# Nanobody replacements against a DUF4279 domain-containing protein

The target is a DUF4279 domain-containing protein from Acidobacteriota.

Target sequence: MSHKYTVEFRIYGKSLDPAAVTADLGLEPCRTVNPGTRRADGRLLEGLWAFDGDPSEAFSGSLEEALRFVLDLLHPLKERILAYRTSAHLVWWCGHFQSSFDGGYTLSAAVLGQLSDFGVEFTVDNYFSESEATAE

Starting nanobody, numbered sequentially: QVKLEESGGGLVQAGGSLRLSCAASGSIFRSSNMGWFRQAPGKEREFVADITPSFGDTYYADSVKGRFTIYRDNYKNTVYLQMNSLKPEDTAVYYCNADRPHNDKDYWGQGTQVTVSS

The two are predicted to dock like this:
Amino acid sequence: MSHKYTVEFRIYGKSLDPAAVTADLGLEPCRTVNPGTRRADGRLLEGLWAFDGDPSEAFSGSLEEALRFVLDLLHPLKERILAYRTSAHLVWWCGHFQSSFDGGYTLSAAVLGQLSDFGVEFTVDNYFSESEATAE
Amino acid sequence: QVKLEESGGGLVQAGGSLRLSCAASGSIFRSSNMGWFRQAPGKEREFVADITPSFGDTYYADSVKGRFTIYRDNYKNTVYLQMNSLKPEDTAVYYCNADRPHNDKDYWGQGTQVTVSS
């Protein structure tokens, strides 16, 4: 029984044009939202550019390895990416999909150092599925 | 656990003002678009206003522009909706909402009733 993890680096903002981000960075996003899109309830969505590098399933079992994968892809572009901070929001958006009630992840000092060097907020959302948890 | 607690609703005469408050518990306030929606009897819930976490950009439904002002107090983890020049058509239950950017799940308060008499 294992937990699963996802890692996305996200750039978003009211005026963010995701197609322009793709052209600037040369990286294929896993998800985009154009600015000015409205939800059915009338909320105006921010533009979104989300990147995960299209990871193999092998990275889903370790947050550390998933982060290293995305960090390695973004590292050469770090200065260009961080330039968006003046007009957009940047975040590491990680998912933790729990197959049991207890458990967690360990991040090495090396990965923590790379995250700190990037200087971007780090978020982990925890998701617990009762049907998966009761499968013991 | 995410909890959003609204307050400040009530009965007010047309042309009057109210200030709604929403206190967020837990760690979500600083990373969320905080906002307000409303639902009148027999109608669908509709967006009223929101405010972004970092730059404090605000967005309003056309029906409330110029009358309503949303703002946040990061010290108190609270978002406010100042409602001026209230009209009977503003009568609704007002819901606080926290939307984490690009999360598939919003968090909602229990709602506070606003009634504007003519």
């Amino acid at each position: 029984m294992s937990h699963k993890y996802t890692v996305e680096f996200r750039i978003y903002g009211k005026s963010l044009d995701p197609a322009a981000v793709t052209a600037d960075l040369g990286l294929e996003p896993c998800r985009t939202v154009n600015p000015g899109t409205r939800r059915a309830d009338g909320r105006l969505l921010e533009g979104l550019w989300a990147f995960d590098g299209d990871p193999s399933e092998a990275f889903s079992g370790s947050l550390e390895e998933a982060l290293r994968f995305v960090l390695d892809l973004l590292h050469p572009l770090k200065e260009r990416i961080l330039a968006y901070r003046t007009s957009a929001h940047l975040v590491w958006w990680c998912g933790h999909f729990q197959s049991s009630f207890d458990g967690g992840y360990t991040l090495s000092a090396a990965v923590l150092g790379q995250l700190s060097d990037f200087g971007v907020e780090f978020t982990v959302d925890n998701y617990f599925s009762e049907s998966e948890a009761t499968a013991e | 656990q995410v909890k959003l607690e609204e307050s400040g609703g009530g009965l007010v005469q047309a042309g009057g003002s109210l200030r709604l408050s929403c206190a967020a518990s837990g760690s979500i306030f600083r990373s969320s678009n905080m906002g307000w929606f409303r639902q009148a009897p027999g109608k669908e819930r509709e967006f009223v206003a929101d405010i972004t976490p970092s730059f404090g950009d605000t967005y309003y439904a056309d029906s409330v522009k110029g009358r309503f002002t949303i703002y946040r107090d990061n010290y108190k983890n609270t978002v406010y909706l100042q409602m001026n020049s209230l009209k009977p058509e503003d009568t609704a239950v007002y819901y606080c909402n926290a939307d984490r950017p690009h999360n598939d799940k919003d968090y909602w308060g229990q709602g506070t009733q606003v009634t504007v008499s003519s």

All structures and binding outcomes here are computed predictions, untested by experiment.

## Step 1. G35R and D106K

The G35R/D106K variant is predicted to perform worse than the starting template and is dropped. Originally, CDR1 residue G35 grazes target R43, and CDR3 residue D106 forms a salt bridge with target R39. The variant has no reliable pose. Both replacements put positive charge near arginines, so repulsion is plausible, though neither can be blamed individually.

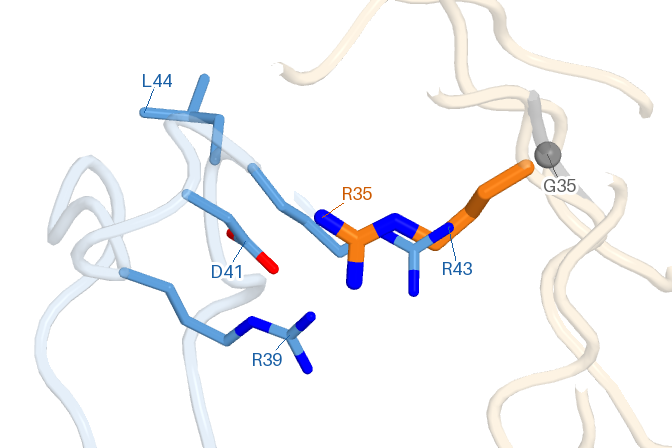
G35R, overlaid on the earlier pose near target R39, D41, R43 and L44, with the old side chain gray, the new orange and target residues blue. These views use one predicted model apiece and draw its polar contacts as dashes; only those that persist from model to model count as bonds in the text.

## Step 2. D50S

The sequence containing D50S is expected to bind about as tightly as the template, which stays. In CDR2, serine gives up the salt bridge to target R43 and finds no lasting partner. The bridge seems dispensable, perhaps because binder D99 also pairs with R43.

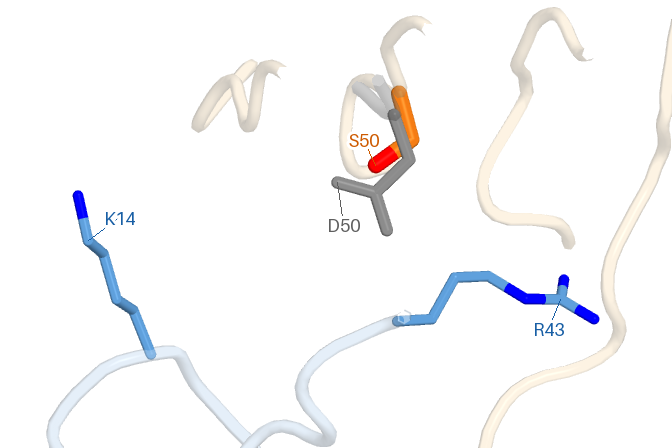
D50S, with target K14 and R43.

## Step 3. Y59F

Set against the template, Y59F is indistinguishable in predicted binding and is not adopted. Either CDR2 ring rests against target K14 and L44, suggesting that the hydroxyl adds little at this stage.

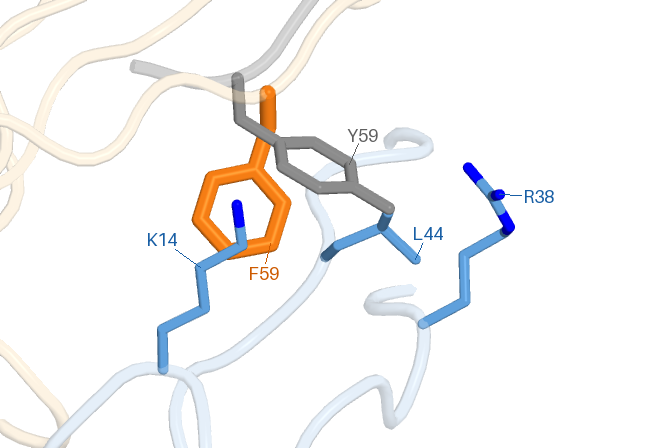
Y59F, with target K14, R38 and L44.

## Step 4. F55G

Taken alone, F55G may well bind as tightly as the template, according to the prediction, and the template stands. Glycine abandons the CDR2 ring's contacts with target T86 through H89. New contacts elsewhere may compensate: binder S31 meets target W93, and binder R100 hydrogen-bonds to target Y127.

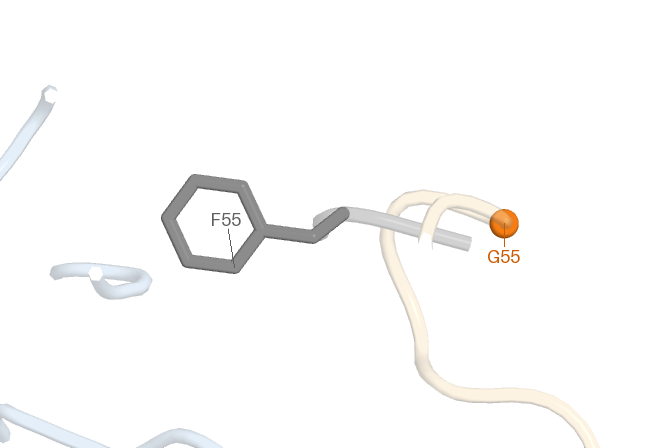
F55G, with the old binder overlaid on the new pose and no target residue close enough to draw.

## Step 5. D50R

Against the target, D50R performs worse than the template in the prediction and is discarded. The salt bridge to target R43 gives way to an uncertain pose. Since serine is tolerated here, the likely problem is arginine's charge or bulk beside R43.

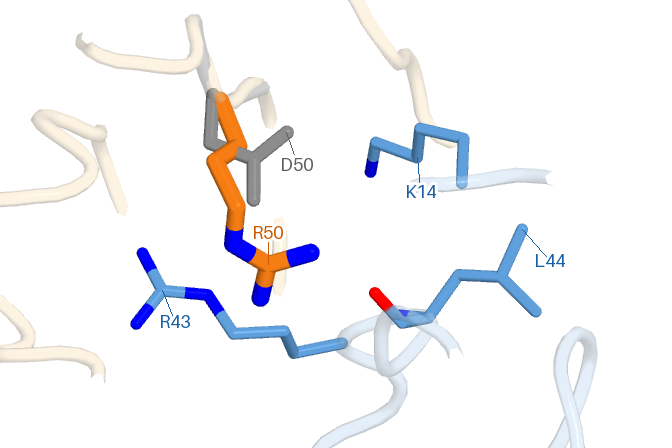
D50R, overlaid on the earlier pose near target K14, R43 and L44.

## Step 6. P101F

The sequence containing P101F is predicted to bind more tightly and becomes the template. In CDR3, proline lies against target Y12. Phenylalanine keeps the backbone hydrogen bond to target R10 and reaches V91, W93 and T123, probably burying more of this largely nonpolar strand surface.

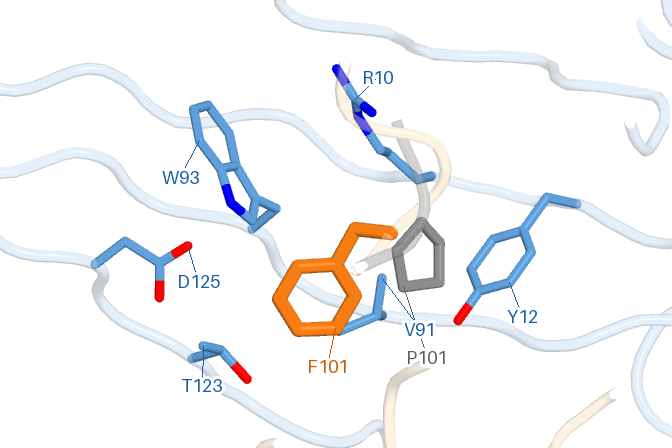
P101F, with target R10, Y12, V91, W93, T123 and D125.

## Step 7. D99Y

Compared with the template, D99Y shows far superior predicted binding and is carried forward. This CDR3 position trades a salt bridge with target R43 for ring contacts with R43 and L45. Binder F101 also shifts, losing its backbone bond to target R10 and settling against Y12, E46 and L48. Covering arginine's flat face and the nearby leucines may be worth more than the charge pair.

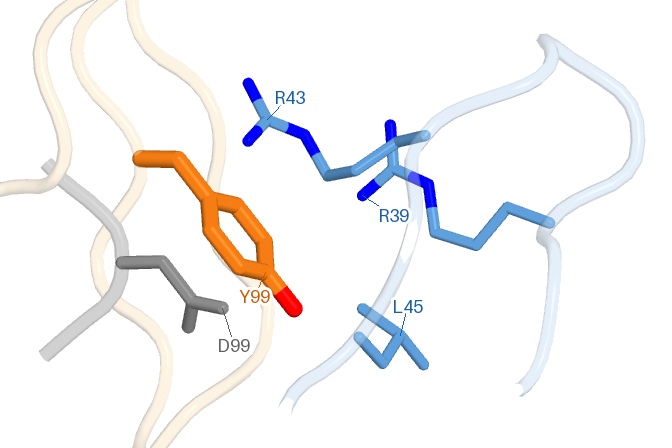
D99Y, with target R39, R43 and L45.

## Step 8. H102Y and D104Y

Together, H102Y and D104Y are predicted to bind far less tightly than the template and are rejected. In CDR3, Y102 adds contacts with target V91 and T123 but loses histidine's side-chain hydrogen bond to R10. Y104 exchanges a salt bridge with target R39 for contacts with R31, V33 and L48. The lost polar interactions may outweigh the added packing, but the two effects cannot be separated.

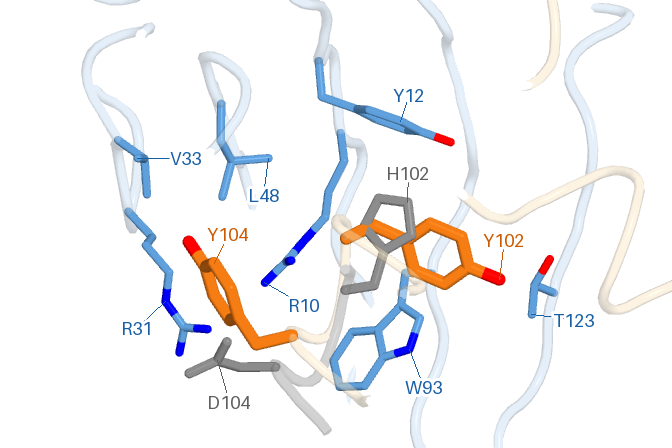
H102Y and D104Y, with target R10, Y12, R31, V33, L48, W93 and T123.

## Step 9. Y99F and F101W

The Y99F/F101W variant performs worse than the template in the model and is set aside. F99 retains tyrosine's contacts with target R43 and L45. W101 keeps phenylalanine's partners, adds target L45, and hydrogen-bonds to R10 and E46. Elsewhere, binder T58 loses its backbone bond to target K14. The contacts do not clearly explain the decline or assign it to either replacement.

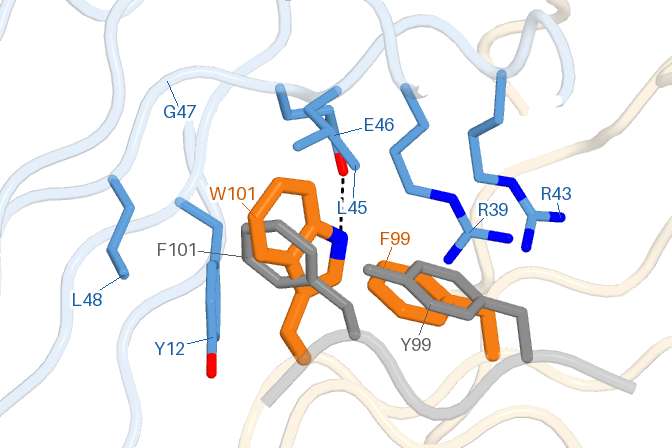
Y99F and F101W, with target Y12, R39, R43 and L45 through L48.

## Step 10. D104E

The sequence containing D104E is expected to bind more loosely, so the template keeps aspartate. The longer acid switches from target R39 to salt bridges with R10 and R31, while binder H102 loses its side-chain hold on R10. Preserving charge is apparently insufficient when the reach changes.

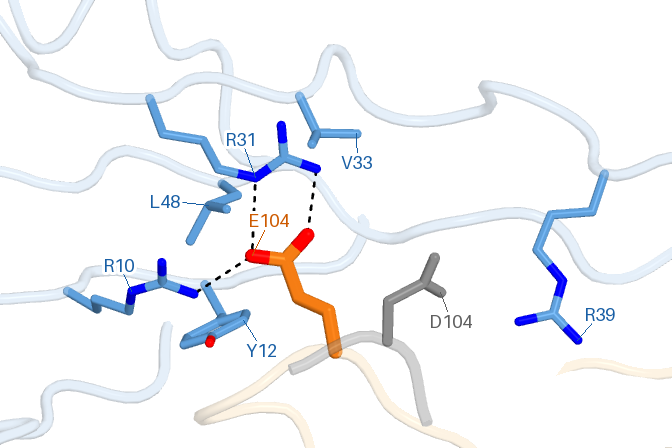
D104E, with target R10, Y12, R31, V33, R39 and L48.

## Step 11. D50S and F55L

Set against the template, D50S with F55L gives superior predicted binding, and both are adopted. S50 loses the salt bridge and only brushes target R43 and L44. L55 contacts target A88, whereas phenylalanine lay against H89. Binder Y59 gains a hydrogen bond to the backbone of target E46, and binder D104 moves from target R39 to R31. CDR2 may sit better, but neither replacement is tested alone on this template.

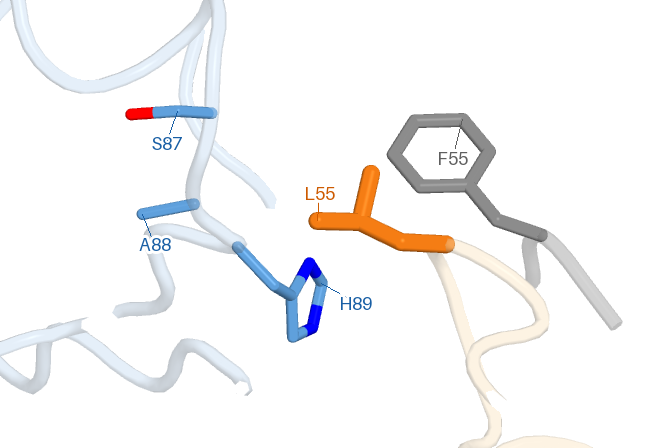
F55L, with target S87, A88 and H89.

## Step 12. D104E on the updated template

Taken alone, D104E may well bind less tightly than the new template, as modelled, and is again left out. Both acids pair with target R31, but binder N97 loses its hydrogen bond to target R43, and binder Y99 leaves target R39. In both backgrounds, the extra length appears to disturb other CDR3 contacts.

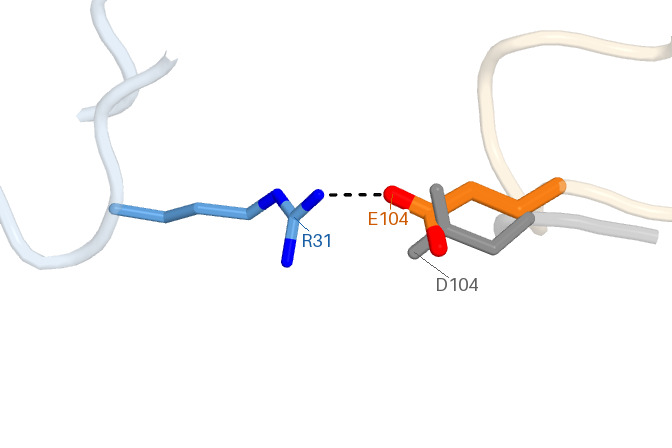
D104E, with target R31.

## Step 13. L55N

Against the target, L55N is predicted to perform far worse than the template, which is retained. Asparagine loses leucine's contact with target A88 and merely skims H89, while binder Y59 loses its bond to the target E46 backbone. A polar amide may suit this small nonpolar contact poorly.

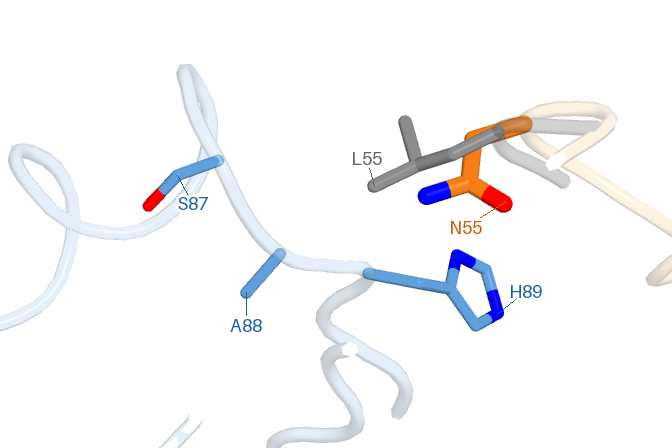
L55N, with target S87, A88 and H89.

## Step 14. L55W

The sequence containing L55W is computed to bind far more loosely and is not kept. Tryptophan extends the contact from target A88 to S87 and H89, yet binder Y59 parts from target E46, and binder F101 from target V33. The larger ring may displace the binder from better contacts.

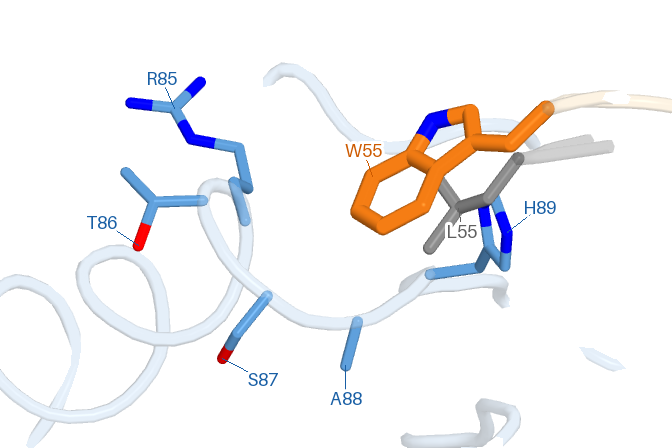
L55W, with target R85 through H89.

## Step 15. L55G

Compared with the template, L55G shows far inferior predicted binding, and leucine stays. Glycine loses target A88, binder S54 no longer rests against target H89, and binder Y59 again loses target E46. Since glycine is tolerated in step 4, position 55 seems to matter through the later arrangement of CDR2, which leucine may support.

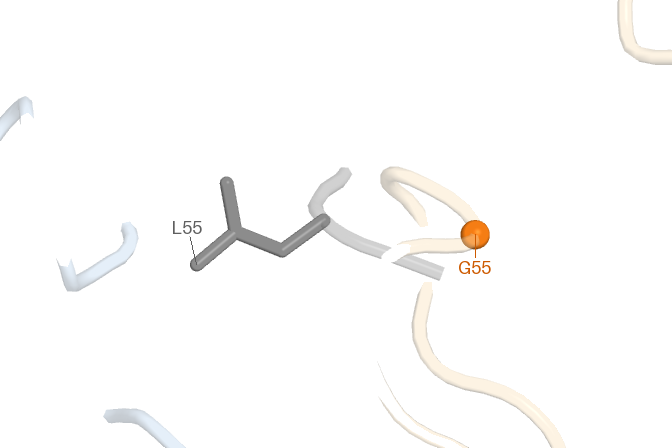
L55G, with the old binder overlaid on the new pose and no target residue close enough to draw.

## The resulting design

The best design is the template from step 11, carrying D50S, F55L, D99Y and P101F. It is predicted to bind far better than the starting nanobody, with a confidently modelled interface.

Final sequence: QVKLEESGGGLVQAGGSLRLSCAASGSIFRSSNMGWFRQAPGKEREFVASITPSLGDTYYADSVKGRFTIYRDNYKNTVYLQMNSLKPEDTAVYYCNAYRFHNDKDYWGQGTQVTVSS

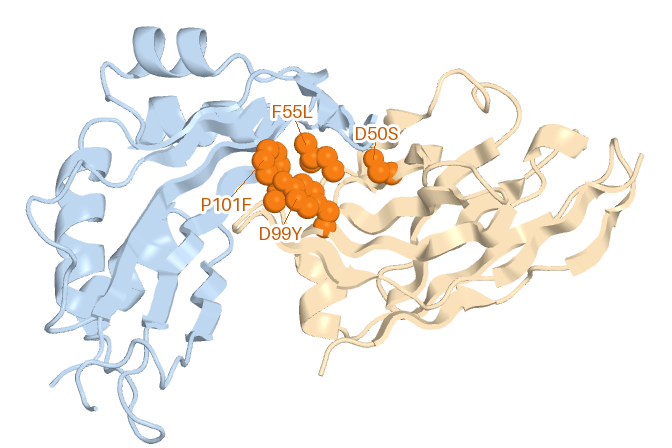
The final complex, with the target pale blue, the binder pale orange and the changed side chains as orange spheres.

## What the target wants

The predictions favor aromatic rings at two CDR3 positions: Y99 against target R39, R43 and L45, and F101 across target Y12, V33, L45, E46 and L48. Polar and charged binder residues surround them. R100 pairs with target D125, H102 hydrogen-bonds to target R10 and Y12, and D104 and D106 pair with target R31 and R39, respectively. At 104, the shorter acid is preferred.

In CDR2, the favored arrangement has leucine at 55 against target A88, a ring at 59 against target K14, L44 and E46, and serine at 50. Framework residues F37 and F47 also cover target R43, though neither is varied.

The predictions discourage positive charge facing target R39 and R43, glutamate at 104, and glycine, asparagine or tryptophan at 55 in the final background. They also disfavor the pairs H102Y/D104Y and Y99F/F101W, where additional contacts do not yield a better design.